The target is acyl-CoA synthetase from Vibrio.

Target sequence: MKKLALLTASIIMTSSAFASNITLTEQKNVDLGTFQSKEQALDAGFNLSESLQNMSSSELRAKLGLFTYTNVHDVNIDDSNVVIEEVAYARDDIQYRAILNVDYHFDAMRSND

Starting antibody Fv, numbered sequentially along each chain: VH: QVQLQESGAELVRPGASVKLSCKASGYTITDYIMNWVKQRPGQGLEWIGNIYPADGDTNYNQKFKDKATLTVDKSSNTAYIQLSSPTSEDSAVYYCTREGELEDYWGQGTTLTVSA VL: DIQLTQSPALMSASPGEKVTMTCSASSSIGAIYWYQQKPRSSPKPWIYLAYILASGVPARFSGSGSGTSYSLTISSMEAEDAATYYCQQRYSKPRTFGGGTKLELK

Predicted starting complex, target first:
Amino acid sequence: MKKLALLTASIIMTSSAFASNITLTEQKNVDLGTFQSKEQALDAGFNLSESLQNMSSSELRAKLGLFTYTNVHDVNIDDSNVVIEEVAYARDDIQYRAILNVDYHFDAMRSND
Amino acid sequence: QVQLQESGAELVRPGASVKLSCKASGYTITDYIMNWVKQRPGQGLEWIGNIYPADGDTNYNQKFKDKATLTVDKSSNTAYIQLSSPTSEDSAVYYCTREGELEDYWGQGTTLTVSA
Amino acid sequence: DIQLTQSPALMSASPGEKVTMTCSASSSIGAIYWYQQKPRSSPKPWIYLAYILASGVPARFSGSGSGTSYSLTISSMEAEDAATYYCQQRYSKPRTFGGGTKLELK
């Protein structure tokens, strides 16, 4: 369990009165670890971003960990960006951490109705 | 600990349908995509298709669309591949593999032999 | 279908040698996955997304590449590294594997 962290989820709910389906918008932050060069860190981030862009809604449901919602469908990637951080393990040992931030939305069933 | 335990080796006659199983433990099968992969001796690896067990949604390699049927039994936490009308070309090792966020897990493989 | 061509098909290396093998795609892809397979064993995930080592993979392994050209490198060959290595693309359906590179200990 490891190179992947769910850091934050921001939920913006749009609902019609008493409708069973709602649209949710969330963000996932994927920590890809550290790399010896900035180019490698960028490549890792954009490789993951391209992979997600080519997934079906069902594949995205699994990859984004949306199993806690009911009747998830129409999962779409809205935007992504790669963040690079310099990490110094010693004065002469600087590595590059890549984090992919992914914005997405999906439809799910409102529970308990 | 995630494990995928595949059914034991099978010896079948040509034309007799066969169903191979992949029992998942250490996680709920509906949470992740299950892929199936074929490996014939000396011929490398071929992706057969996958299934999202929560709703049964499937994607098939067109090569296997008329050969393989992927299903899931949620109550037993088990995925299945059914092979119709087997021929000698279907003799191979069949792997189930769970695709996670990054980590994949592979079953040990099931050897299918279609006797001539 | 996207073809993956691995080169060389067969190679050997002595302990301590640097090893590099390649995987070329017939069209641009977003990611490559590498597997190690030893006789009588299932393929083991080895490198994800061209760069990320799977759990338990020694640090002497690295991956690189983008677009149509990808590589797996072993900085210093060890006897346990003798295996067949496969690449896979998951960018386009059907997902496809390369034909493999068999690495032998010299």

All structures and binding effects described here are computed predictions, not measurements.

## Mutant 1

What do heavy-chain N50R, D57Q and G100E do together?

Prediction: Binding becomes far less likely, by the model, so the parent stays. Originally, heavy-chain Asn50 grazes target Glu59, Asp57 hydrogen-bonds to target Ser58, and the Gly100 backbone bonds to target Lys63. The mutant cannot be placed reliably, leaving the cause unclear.

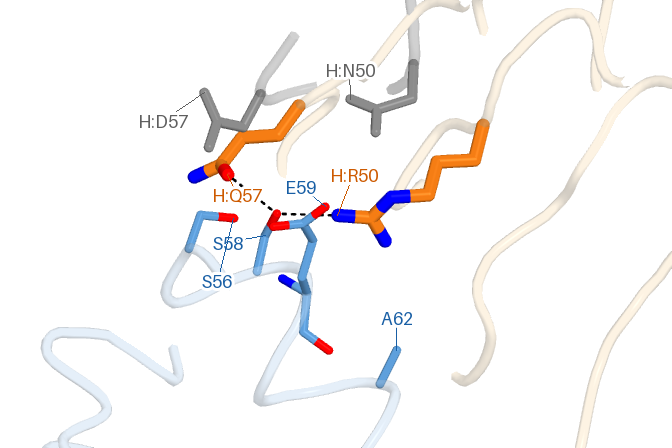
Heavy-chain N50R and D57Q (old side chains gray, new orange) near target Ser56, Ser58, Glu59 and Ala62 (blue). The close-ups each come from a single predicted structure, whose polar contacts are dashed; the text goes by what most predictions agree on, which may be fewer bonds.

## Mutant 2

How does light-chain R90K fare?

Prediction: The modelled interaction is essentially unchanged, and the parent stays. Arginine sits near target Lys63, a like charge, while lysine makes no lasting contact. Any relief from repulsion appears to matter little.

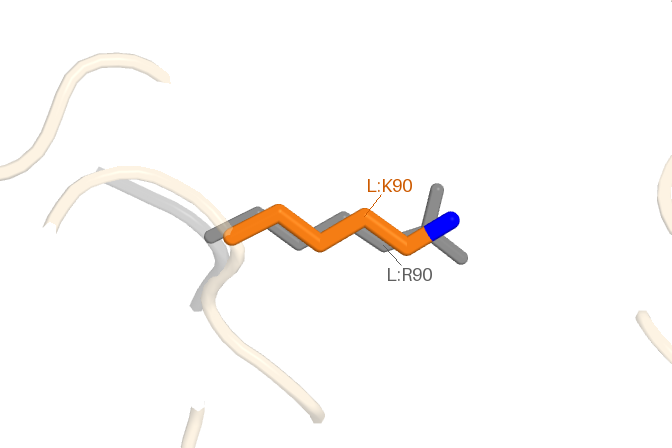
Light-chain R90K, with no target residue close enough to draw.

## Mutant 3

What follows from heavy-chain G100I with light-chain G30F and L53M?

Prediction: This mutant is predicted to bind more weakly and is dropped. The parent's heavy-chain Gly100 bonds through its backbone to target Lys63, while both light-chain positions only brush the target. Replacing glycines may crowd the loops, but no dependable structure supports an explanation.

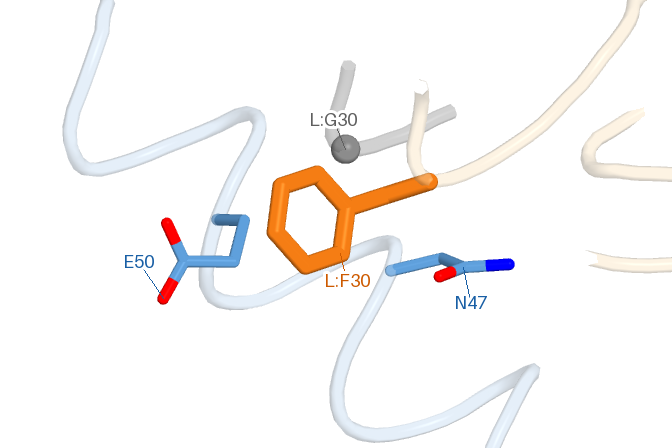
Light-chain G30F beside target Asn47 and Glu50.

## Mutant 4

What happens with heavy-chain D31E and I33L plus light-chain Y91K?

Prediction: The modelled interaction gets much stronger, and this becomes the parent. Heavy-chain Glu31 keeps the contact with target Phe67, and Leu33 reaches target Lys63 as well as Glu59 and Ala62. Where tyrosine lay against target Asn54, light-chain Lys91 makes a backbone hydrogen bond and adds a salt bridge to target Glu50.

Heavy-chain Asp55 also takes over bonding to target Ser58 and Arg61 from its neighbours. Added packing and charge pairing plausibly help, though no substitution can be credited alone.

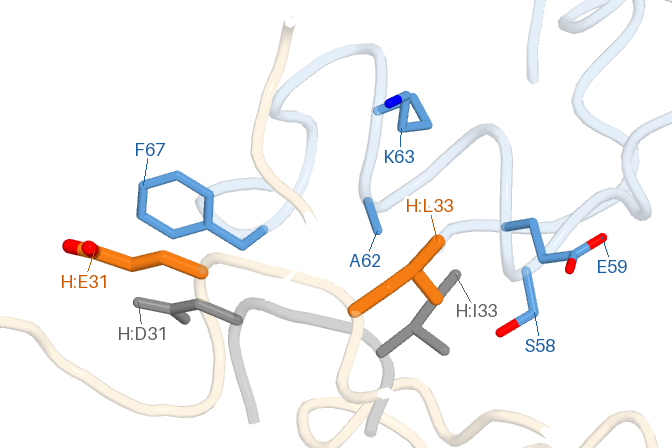
Heavy-chain I33L and D31E with target Ser58, Glu59, Ala62, Lys63 and Phe67.

## Mutant 5

How do heavy-chain T30H and light-chain L49S and Y51L affect binding?

Prediction: Much weaker binding is expected, so none is kept. In the parent, heavy-chain Thr30 skims target Phe67, light-chain Leu49 rests on target Leu48, and light-chain Tyr51 meets target Phe35, Gln40 and Asp43. Lost hydrophobic contact could contribute, but the mutant's placement is uncertain.

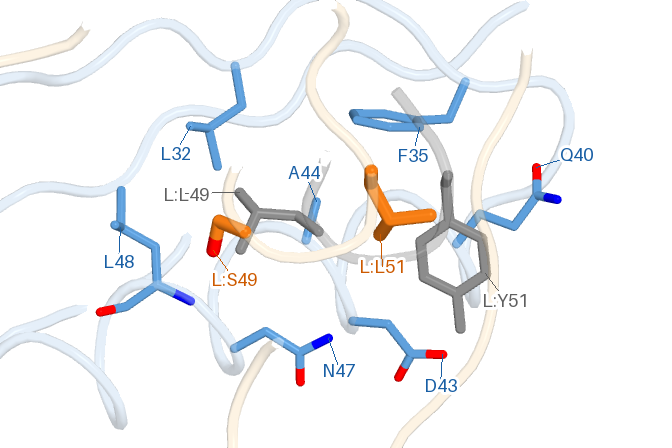
Light-chain Y51L and L49S near target Phe35, Gln40, Asp43 and Leu48.

## Mutant 6

What does light-chain I52W do?

Prediction: The mutant is far less likely to bind, by the model, and is discarded. Isoleucine lies against target Phe35, whereas tryptophan meets target Leu32, and heavy-chain contacts with target Val30, Ser58 and Lys63 are lost. The bulky ring may unsettle the wider fit.

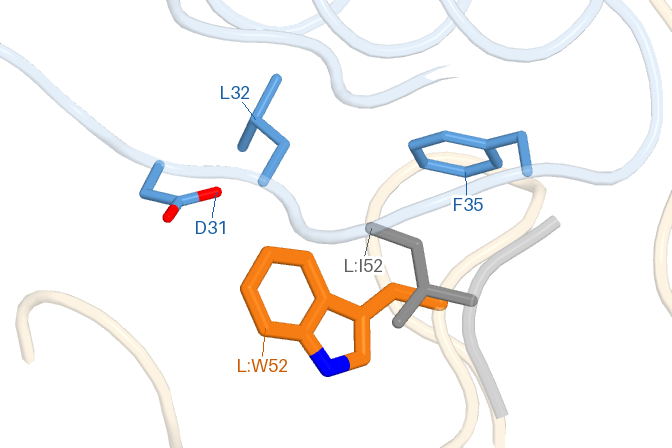
Light-chain I52W among target Asp31, Leu32 and Phe35.

## Mutant 7

What is the effect of heavy-chain A54L?

Prediction: This mutant is predicted to bind more tightly and becomes the parent. Alanine scarcely reaches target Arg61, but leucine packs against both target Arg61 and Phe67. It probably buries nonpolar surface on the arginine's stem and the aromatic ring.

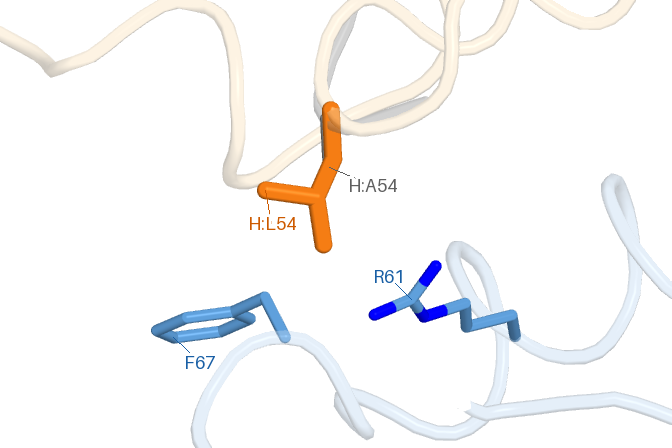
Heavy-chain A54L beside target Arg61 and Phe67.

## Mutant 8

How does light-chain Y51L fare alone?

Prediction: The modelled interaction gets stronger, and the substitution carries forward. Leucine gives up tyrosine's contact with target Phe35 and hydrogen bond to Asp43, but still packs against target Gln40 and Asp43 and adds Ala44.

Heavy-chain Leu102 now reaches target Leu48, and light-chain Ala31 engages target Glu50 and Ser51, although light-chain Lys91 loses its salt bridge. The smaller side chain may let this target helix settle closer. Mutant 5's setback therefore probably involves its other substitutions or its different parent.

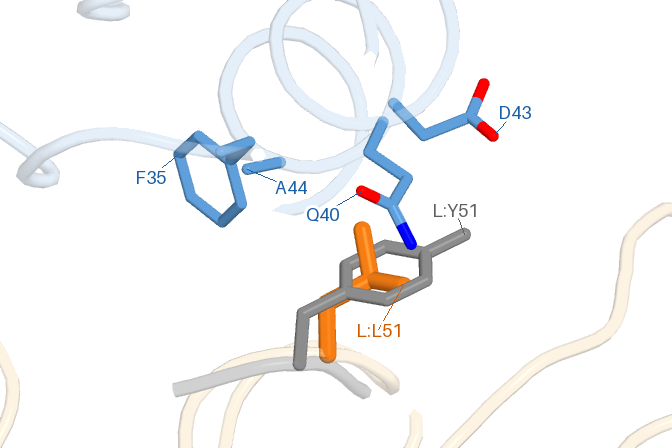
Light-chain Y51L with target Phe35, Gln40, Asp43 and Ala44.

## Mutant 9

What does heavy-chain L33V change?

Prediction: Binding is predicted to weaken, so leucine stays. Leucine spans target Glu59, Ala62 and Lys63, while valine touches only Glu59. It appears too short to cover this stretch of helix.

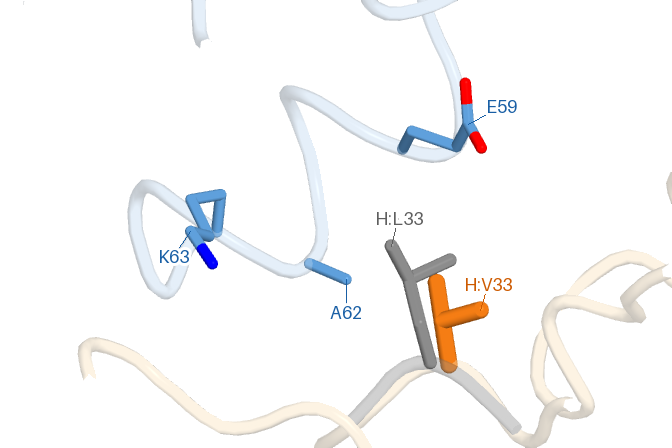
Heavy-chain L33V facing target Glu59, Ala62 and Lys63.

## Mutant 10

What results from heavy-chain L33Q with light-chain R90K and K93N?

Prediction: The modelled interaction gets much weaker, and the parent stands. The antibody shifts, with heavy-chain Gln33 meeting target Phe67 instead of the helix. Light-chain Asn93 replaces lysine's salt bridge to target Glu59 with a backbone hydrogen bond, while light-chain position 90 remains peripheral. Losing both packing and charge pairing may explain the shift.

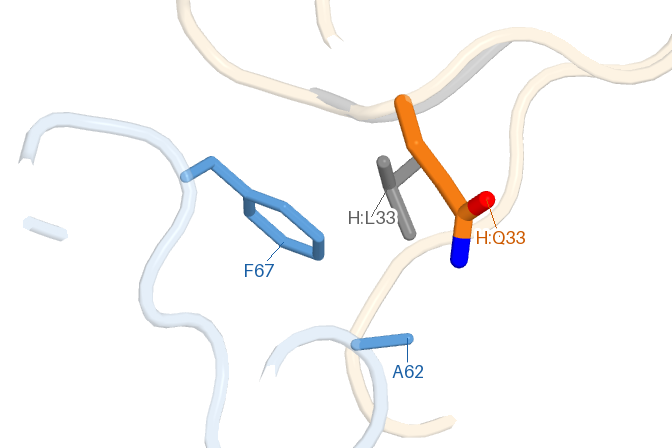
Heavy-chain L33Q near target Ala62 and Phe67, with the parent laid onto the new pose.

## Mutant 11

How do heavy-chain N50D and L54V combine with light-chain G30R?

Prediction: By the model, binding is far less likely, and all three are dropped. No reliable pose emerges. The parent's heavy-chain Asn50 bonds to target Glu59, which aspartate might repel, and valine may shorten heavy-chain Leu54's reach. Arginine could crowd light-chain Gly30's backbone bonds to target Asn47 and Glu50.

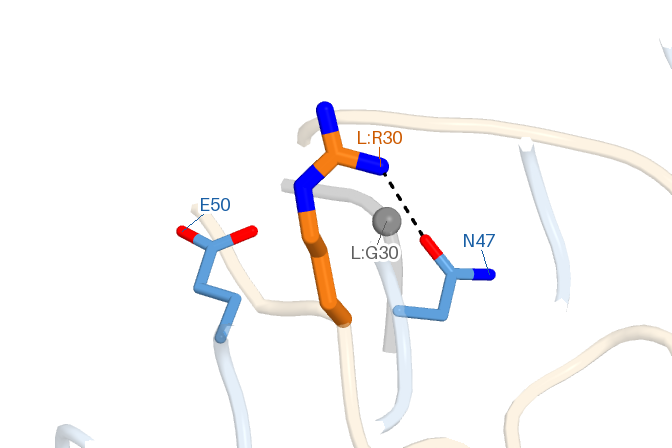
Light-chain G30R near target Asn47 and Glu50.

## Mutant 12

What happens with light-chain G30E?

Prediction: The mutant is predicted to bind much more weakly, so glycine stays. Its backbone bonds to target Asn47 and Glu50 give way to glutamate packing against target Glu50 and Ser51 and bonding to Asn54. Those contacts probably cannot repay the lost bonds and two neighbouring negative charges.

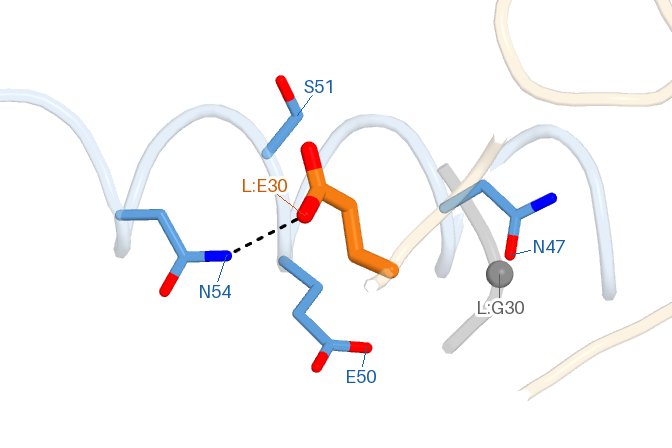
Light-chain G30E with target Asn47, Glu50, Ser51 and Asn54.

## Mutant 13

How does light-chain L49H compare with the parent?

Prediction: The modelled interaction weakens sharply, and leucine is retained. Histidine still touches target Leu48 but loses leucine's packing and backbone bond with target Asn47. Heavy-chain Leu102 also leaves target Leu48, suggesting that a polar ring disturbs this hydrophobic cluster.

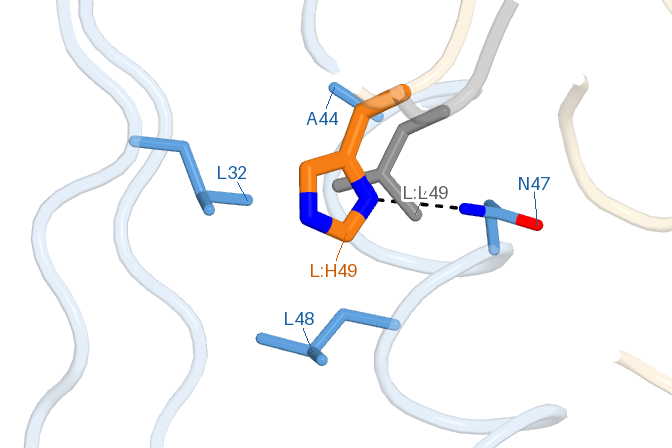
Light-chain L49H among target Leu32, Ala44, Asn47 and Leu48.

## Mutant 14

What is the effect of light-chain I52L?

Prediction: Computed binding stays about level, and the parent remains. Both isomers lie against target Leu32 and Phe35, so this patch seems to accept either aliphatic shape.

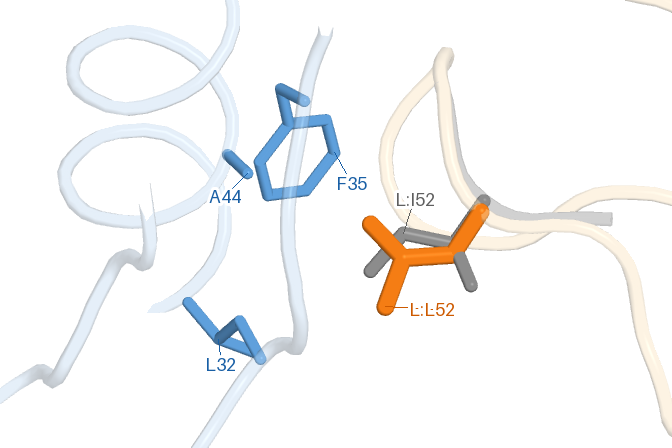
Light-chain I52L beside target Leu32, Phe35 and Ala44.

## Mutant 15

What does heavy-chain Y52R do?

Prediction: Arginine makes binding far less likely, by the model, and is not kept. Tyrosine rests on target Arg61 and Ala62. Repulsion from Arg61 is a plausible cause, although the mutant has no trustworthy pose to confirm it.

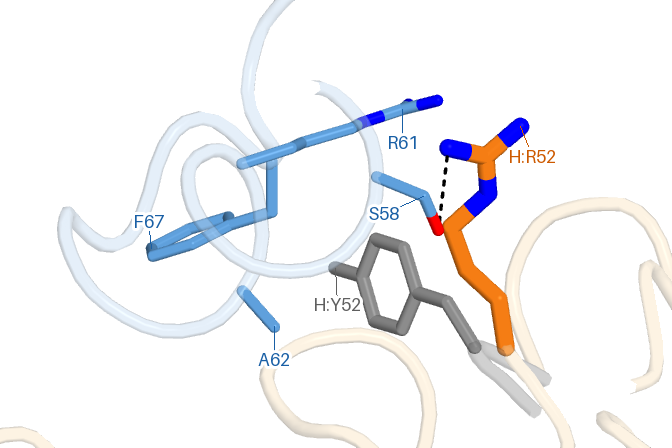
Heavy-chain Y52R near target Ser58, Arg61, Ala62 and Phe67.

## Mutant 16

What follows from light-chain L51I, I52L and K91Y?

Prediction: Much weaker binding is predicted, leaving the parent in place. Light-chain Ile51 loses target Asp43, Leu52 loses target Leu32, and Tyr91 touches target Glu50 and Asn54 without a complementary charge. Since I52L alone is neutral, the other substitutions or the combination probably account for the decline.

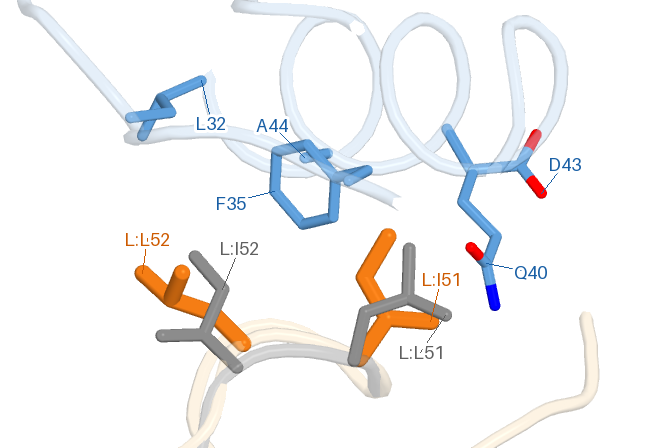
Light-chain L51I and I52L with target Leu32, Phe35, Gln40, Asp43 and Ala44.

## Mutant 17

How do heavy-chain L33I, L54R and L102S fare together?

Prediction: The modelled interaction gets far weaker, so the leucines stay. The mutant's geometry is unresolved. Isoleucine may cover less of the target helix, arginine may repel target Arg61, and serine may forfeit heavy-chain Leu102's packing against target Leu32 and Leu48.

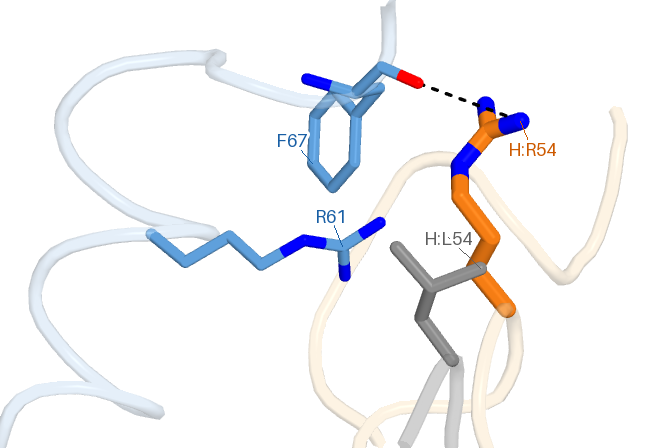
Heavy-chain L54R beside target Arg61 and Phe67.

## Mutant 18

What results from heavy-chain Y52G with light-chain I29W and S92T?

Prediction: This mutant is predicted to bind more weakly and is set aside. Glycine loses the ring's contacts with target Arg61 and Ala62, while the light-chain positions still only graze target Glu50 and Asn54. The missing ring is a likely contributor, though it is not tested alone.

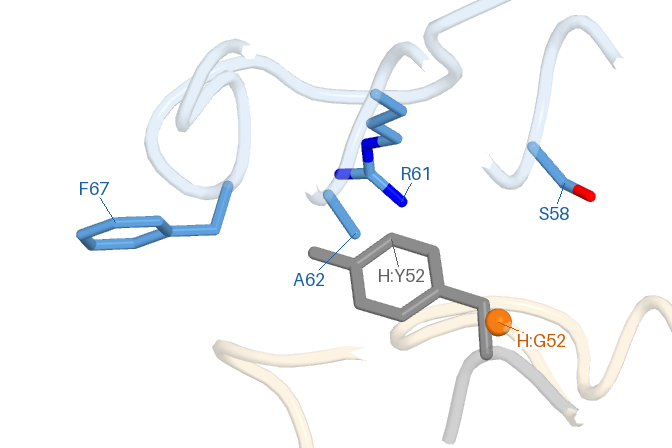
Heavy-chain Y52G with target Ser58, Arg61, Ala62 and Phe67.

## What the predictions favor

Mutant 8 is the best design overall and is predicted to bind much more tightly than the start, with a confidently modelled interface. It carries heavy-chain D31E, I33L and A54L, and light-chain Y51L and Y91K.

Final sequence: VH: QVQLQESGAELVRPGASVKLSCKASGYTITEYLMNWVKQRPGQGLEWIGNIYPLDGDTNYNQKFKDKATLTVDKSSNTAYIQLSSPTSEDSAVYYCTREGELEDYWGQGTTLTVSA VL: DIQLTQSPALMSASPGEKVTMTCSASSSIGAIYWYQQKPRSSPKPWIYLALILASGVPARFSGSGSGTSYSLTISSMEAEDAATYYCQQRKSKPRTFGGGTKLELK

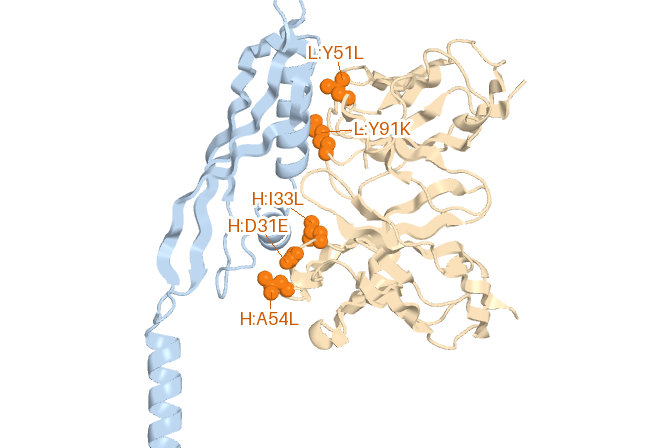
The final complex, with the target pale blue, the binder pale orange and side chains that differ from the start as orange spheres.

The predictions favor medium-sized aliphatic side chains at the main packing sites. Heavy-chain Leu33 and Leu54, with aromatic Tyr52, cover the target surface from Glu59 to Phe67. Light-chain Leu49, Leu51 and isoleucine or leucine at 52 join heavy-chain Leu102 against target Leu32, Phe35 and the helix from Gln40 to Leu48.

Around these, the favored design matches charges: heavy-chain Asp55, Glu99 and Glu101 pair with target Arg61, Lys63 and Lys28, while light-chain Lys91 and Lys93 face target Glu50 and Glu59. It keeps glycine for close backbone bonding at light-chain 30 and heavy-chain 100, though the latter is changed only in combinations.

The model disfavors shortening heavy-chain Leu33, tryptophan at light-chain 52, polar residues at light-chain 49, and like charges beside target Glu50 or Arg61.